Side-chain recognition between a nanobody and MhqR

The only tryptophan in MhqR, an HTH-type transcriptional regulator from Planctomyces sp. SH-PL14, lies on a helix next to a lysine. Nearby, another helix ends in an aspartate and runs into a glycine–phenylalanine loop. Together they form the site for the 112-residue nanobody examined here.

Target sequence: MDAHCEKIGTSPARARLMSLLHCGGSQRMTCIAEALGVSPRNVTALVDGLETDGFAEREPHPVDRRATMVRLTPAGLKWAKQNLCPLFEQYSAAFTKLPKADRVELARLLSAVRETLQAHASCGGDKG

Starting nanobody: EVQLVESGGGLVQAGGSLRLSCVASGIPVESHSLAWYRQPPGNERDWVATIYKETEIYADSVKGRFTVSRDNAKNTLYLQMNSLEPEDTATYYCWDHKNKIWGQGTLVTVSS

Predicted starting complex, target first:
């Protein structure tokens, strides 16, 4: 991770945040702090940097206006997919050994699970 | 204070080319993350391309056909659009992510 991050001009912490948002979608600021194991101040600095670079943006929570959500912009999503998925590429090689029909079904099941988990999103039990 | 002004839109036949310009005031284009978006008639605004420092990123629908660039001396962002298709018909906007400022837009119409 660290050597790859240097090659693409980023830091491990920034890469972890982008990966979190890429995989998990929009996240509360407090959930980001918990997921990354860093202080709220560090999250603020990382998010500020991503916003300045045009890769992330803050938005108000759709229900709880006291909460701030962070998501990747379209540019941030594309960048993360291109530069931060070396592990995904390794799993993709193993994944391609499955028959195509099984790969399609697995993708469908994973999407359904992700939608269920996102509907029950519970970072510290915050719900609007 | 901060302003973005697009130009270069017009009518072009499919397969043709256009270059859009976005002249910035109040910000240096070299230090800001700048983007092109487009809004096809009756649709939402879609991301097209972003440039920041040495990084250029494109939406899949335009990659290989469009090139974003900037001229720091003229404080101008460009979008070179080649191999235009009717689906590229839209109002094109430049966007400064830091200040959250849109330009007024420039209309591109690609006829078949």
């Amino acid at each position: 991770m660290d050597a790859h991050c240097e090659k693409i001009g980023t830091s491990p912490a920034r890469a972890r945040l982008m990966s979190l948002l890429h995989c998990g979608g929009s996240q509360r600021m407090t959930c980001i702090a918990e997921a990354l194991g860093v202080s709220p101040r560090n999250v603020t600095a990382l998010v500020d940097g991503l916003e300045t670079d045009g890769f992330a943006e803050r938005e108000p929570h759709p229900v709880d206006r006291r909460a701030t959500m962070v998501r990747l912009t379209p540019a941030g999503l594309k960048w993360a997919k291109q530069n931060l998925c070396p592990l995904f590429e390794q799993y993709s090689a193993a994944f391609t050994k499955l028959p195509k029909a099984d790969r399609v079904e697995l993708a469908r099941l994973l999407s359904a699970v992700r939608e269920t988990l996102q509907a029950h999103a519970s970072c510290g039990g915050d719900k609007g | 204070e901060v302003q973005l002004v697009e130009s270069g839109g017009g009518l072009v036949q499919a397969g043709g080319s256009l270059r859009l310009s976005c002249v910035a005031s109040g910000i240096p284009v070299e230090s800001h993350s700048l983007a092109w978006y487009r809004q096809p008639p009756g649709n939402e605004r879609d991301w097209v391309a972003t440039i920041y420092k040495e990084t250029e990123i494109y939406a899949d629908s335009v990659k290989g056909r469009f090139t974003v660039s900037r001229d720091n001396a003229k404080n101008t962002l460009y979008l070179q659009m080649n191999s235009l298709e009717p689906e590229d018909t839209a109002t094109y906007y430049c966007w400064d992510h830091k200040n959250k400022i849109w330009g007024q837009g420039t209309l591109v119409t690609v006829s078949s």

All structures and binding effects are computed estimates that only experiment could confirm. Residues are numbered sequentially along each chain, not by an antibody scheme.

Step 1. The model says S33→P weakens the interface. In CDR1, S33 rests against target D53 and hydrogen-bonds to its backbone; with proline, the nanobody cannot be placed reliably. Proline removes the hydroxyl and restricts the backbone, and either could be responsible. The starting design remains the running best.

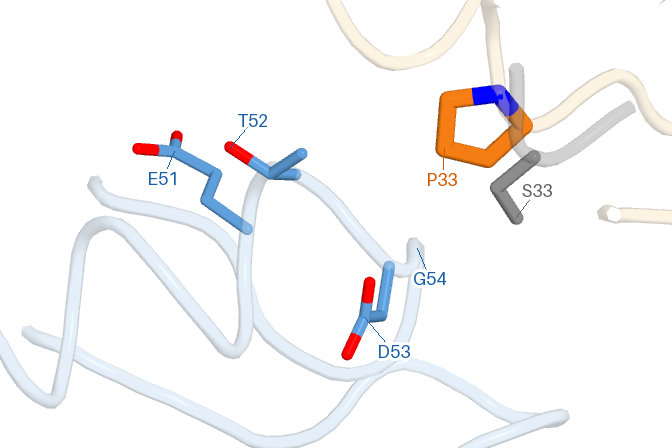
S33→P beside target T52, D53 and G54, with the old side chain in gray, the new in orange and target residues in blue. Dashes in these pictures mark polar contacts in a single prediction; a bond that most other predictions lack is treated as absent in the text.

Step 2. When I57→L is introduced into the running best, predicted binding improves. This CDR2 residue keeps its contacts with target F55, K78 and W79 and now also reaches A75. Moving the branch one carbon outward probably fits this largely nonpolar surface better. L57 is carried forward.

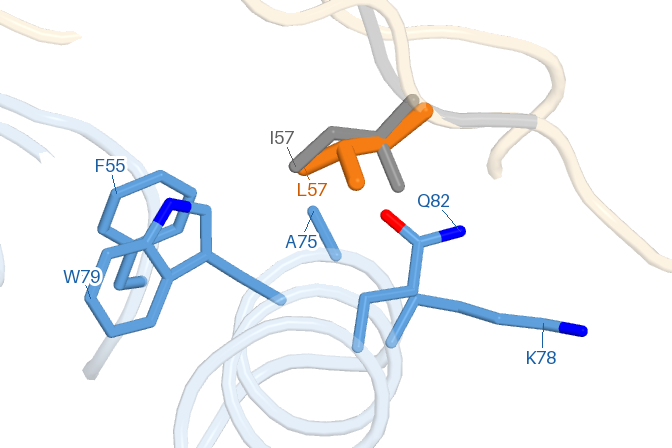
I57→L among target F55, A75, K78 and W79.

Step 3. What Y52→H does to modelled binding is leave it about as it is. In CDR2, Y52 hydrogen-bonds to target R14 and D53 and lies against D53 and F55. Histidine retains only the packing with D53, which suggests that the other contacts add little. Tyrosine stays.

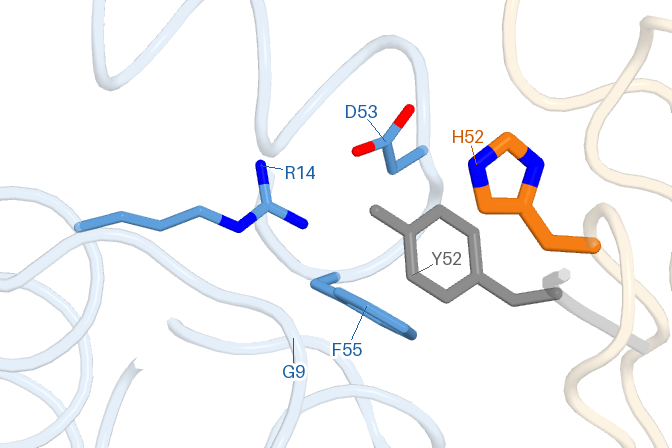
Y52→H with target R14, D53 and F55.

Step 4. K53→Y + L57→I versus the running best: a large predicted advantage to the running best. The nanobody's K53, in CDR2, only grazes target G9, while L57 covers the patch around target F55. The variant has no dependable binding geometry. Since isoleucine supports a pose in the starting design, the bulky new tyrosine is the likelier cause. Neither mutation is kept.

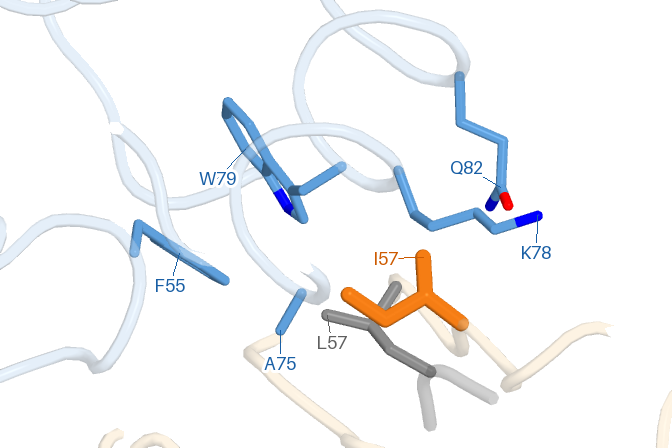
L57→I facing target F55, A75, K78 and W79.

Step 5. The computed effect of T55→S on binding is neutral. The CDR2 threonine brushes target W79, and serine touches W79 and N83 just as lightly. A methyl group seems to matter little at this edge of the interface, and T55 remains.

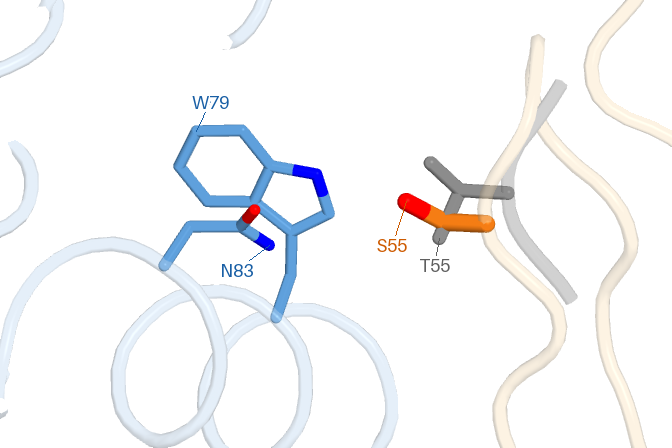
T55→S near target W79 and N83.

Step 6. According to the model, T55→H + L57→R greatly weakens the interface. Both original residues meet target W79, with L57 also covering F55, A75 and K78, but the variant finds no convincing pose. Arginine would put a positive charge on a nonpolar patch beside a lysine, a plausible penalty, though histidine may contribute. The pair is dropped.

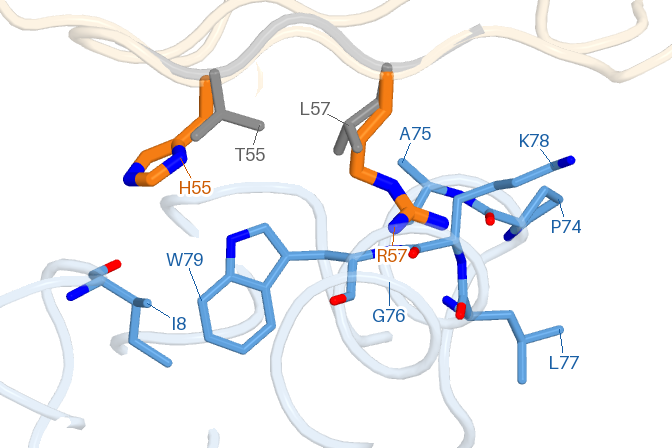
T55→H + L57→R laid onto the earlier design's pose, with target A75, K78 and W79.

Step 7. When S33→Y enters the running best, predicted binding declines sharply. Serine sits close enough to target D53 to bond to its backbone, and with tyrosine the complex is no longer modelled with confidence. There is probably no room for a ring here, and serine is retained.

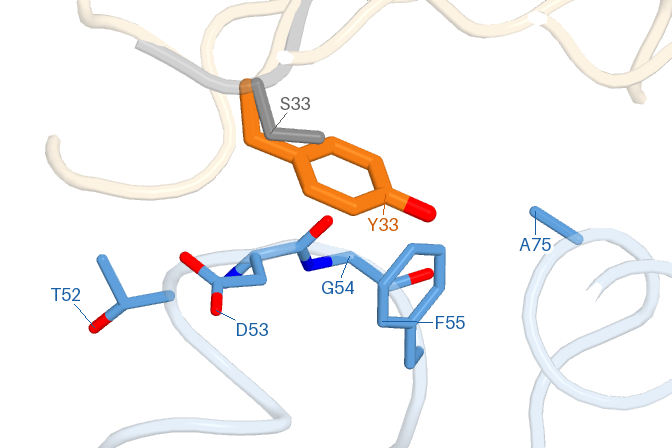
S33→Y overlaid on the earlier design's pose, beside target D53, G54 and F55.

Step 8. What T50→F is expected to do to binding is strengthen it. Threonine at this CDR2 position scarcely reaches target A75, whereas phenylalanine lies across G54, F55 and A75. Glycine leaves its backbone exposed, which may suit a flat ring. The gain comes despite lost packing of nanobody Y52, H97 and K98 against target F55, D53 and T52, respectively. F50 joins L57 in the running best.

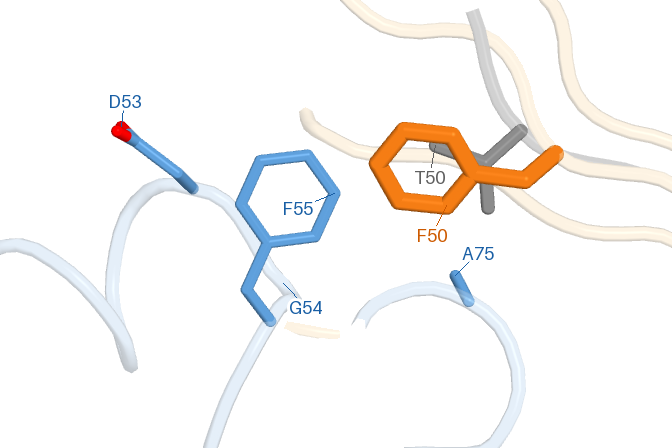
T50→F with target G54, F55 and A75.

Step 9. S33→A + F50→Y versus the running best: the predicted advantage goes to the variant. A33 still touches target D53 but cannot make serine's hydrogen bond to its backbone. Y50 now bonds to that backbone and packs against D53, while keeping the ring's earlier contacts. The hydrogen bond thus passes from one nanobody residue to another, although neither mutation can be credited alone. Both are carried forward.

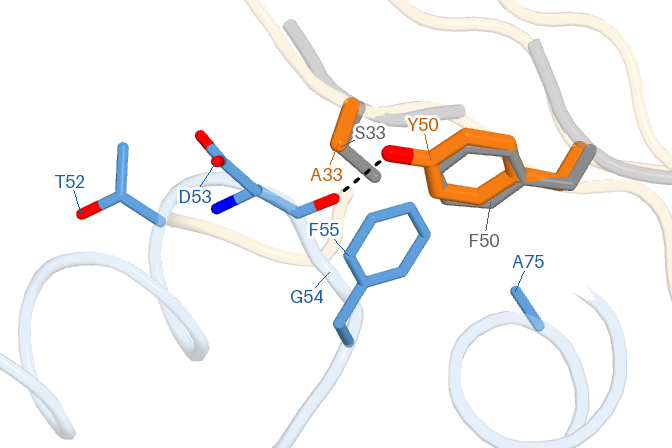
S33→A + F50→Y around target D53, G54, F55 and A75.

Step 10. The modelled effect of Y52→L on binding is neutral. Leucine leans on target D53 as tyrosine does, so an aromatic ring appears unnecessary here. Elsewhere, nanobody K98 gains contact with target T52, and Y50 loses its packing against D53. The running best is unchanged.

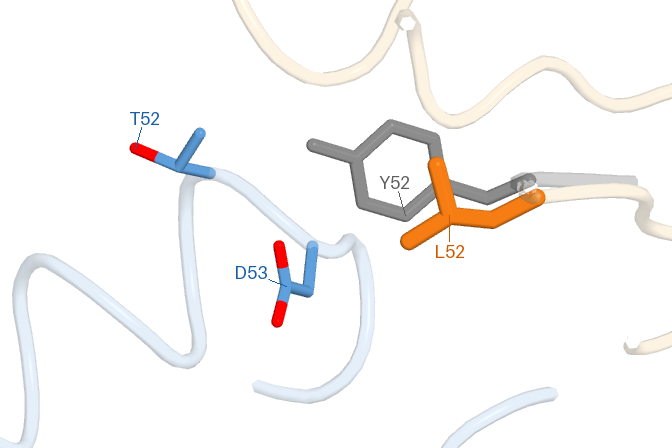
Y52→L beside target T52 and D53.

Step 11. The model says Y58→D leaves the interface about as strong as before. The CDR2 tyrosine hardly meets target K78, whereas aspartate forms a salt bridge with it and adds a hydrogen bond from its own backbone. The cost of stripping water from the charges, or the accompanying loss of L57's contact with target F55, may cancel the benefit. Y58 stays.

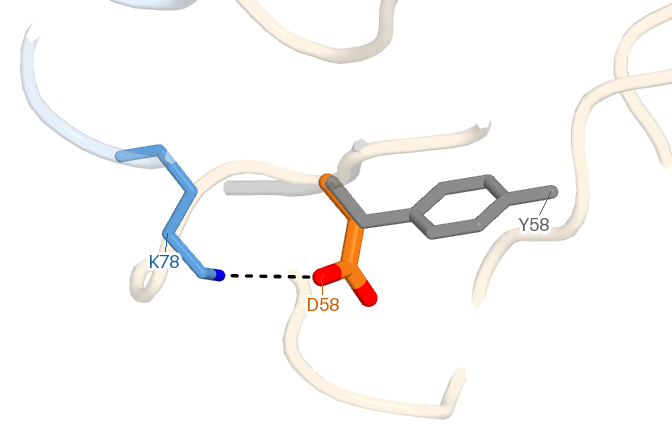
Y58→D next to target K78.

Step 12. When Y50→F + Y52→L is introduced, predicted binding holds steady. F50 gives up the hydrogen bond and packing with target D53 but still covers G54, F55 and A75. L52 maintains contact with target D53, and L57 loses touch with F55. Since Y52→L alone is also neutral, the hydroxyl of Y50 seems dispensable in this setting. The pair is not adopted.

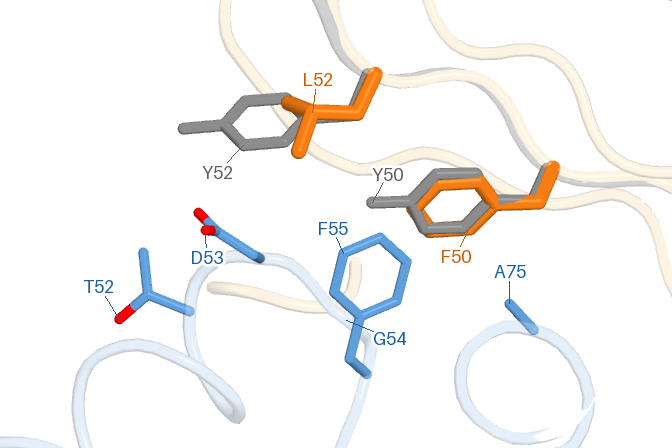
Y50→F + Y52→L with target D53, G54, F55 and A75.

Step 13. What Y50→T + Y52→H does to computed binding is weaken it. T50 touches only target A75, giving up D53, G54 and F55. New hydrogen bonds, from H52 to target D53 and from H97 in CDR3 to the backbone of target A56, do not make up the difference. Histidine is tolerated in step 3, so the missing ring at position 50 is the likelier cause. Both tyrosines stay.

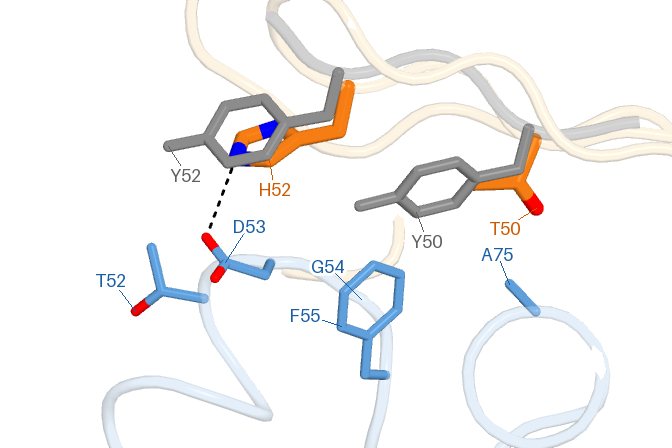
Y50→T + Y52→H near target D53, G54, F55 and A75.

Step 14. Y50→L versus the running best: a wide predicted margin for the running best. Tyrosine spans target D53, G54, F55 and A75, while leucine yields no trustworthy pose. Nonpolar character alone is apparently insufficient without the reach and flat face of a ring. Leucine is discarded.

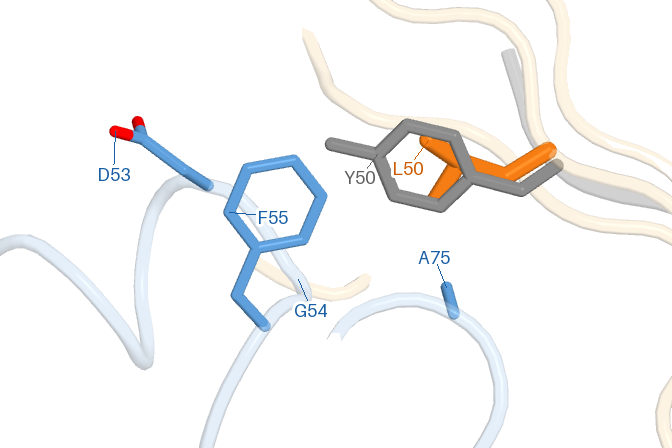
Y50→L facing target D53, G54, F55 and A75.

Step 15. The predicted effect of Y52→T on binding is strongly detrimental. Tyrosine rests against target D53, and with threonine the nanobody's placement becomes uncertain. Histidine and leucine both preserve that contact, so threonine may be too short, or may branch too near the backbone. Y52 is retained.

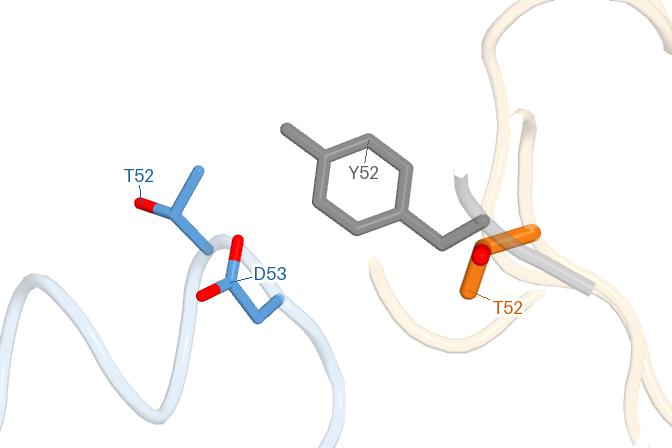
Y52→T with target T52 and D53.

Step 16. The model says Y50→T severely weakens the interface. Threonine again keeps only target A75 among tyrosine's partners. Nanobody Y52 gains a hydrogen bond to target D53, and H97 touches target E51 and bonds to the backbone of A56, yet these appear to be poor substitutes for the ring. The contacts do not explain why the loss exceeds that in step 13. The mutation is not kept.

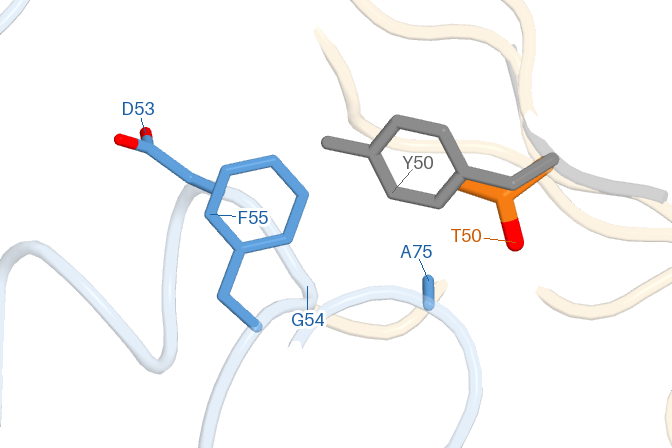
Y50→T beside target D53, G54, F55 and A75.

The overall best is the design from step 9, which differs from the start by S33→A + T50→Y + I57→L. It is predicted to bind far better than the starting nanobody, and its interface is modelled with moderate confidence.

Final nanobody: EVQLVESGGGLVQAGGSLRLSCVASGIPVESHALAWYRQPPGNERDWVAYIYKETELYADSVKGRFTVSRDNAKNTLYLQMNSLEPEDTATYYCWDHKNKIWGQGTLVTVSS

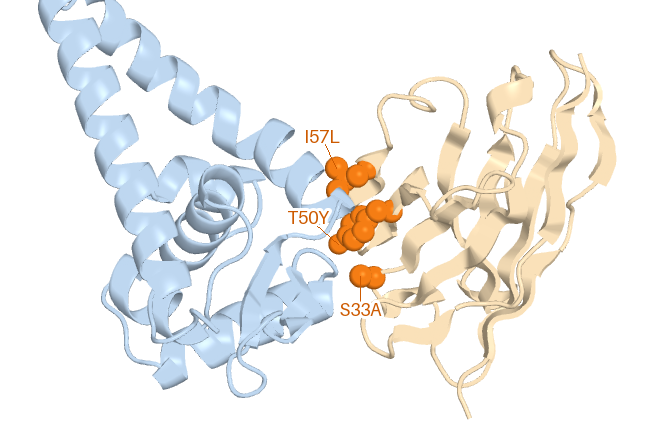
The whole final complex, with the target in pale blue, the nanobody in pale orange and the side chains from S33→A + T50→Y + I57→L as orange spheres.

For this target, the predictions favor well-shaped packing over additional polar bonds. At nanobody position 50 they favor tyrosine or phenylalanine, spread across target G54, F55 and A75. At position 57 they favor leucine, against target F55, A75, K78 and W79. Target D53 is best met by a small residue at 33, alanine or serine, and by tyrosine, histidine or leucine at 52.

Other contacts appear in both the starting and final designs, though no mutation tests them. Framework W47 lies against target P74, A75 and K78, framework D60 forms a salt bridge with K78, and H97 of CDR3 touches target G54.

The predictions disfavor proline or tyrosine at nanobody position 33, threonine or leucine at 50, and threonine at 52. Tyrosine at 53 and arginine at 57 are also suspect, although each appears only alongside another mutation.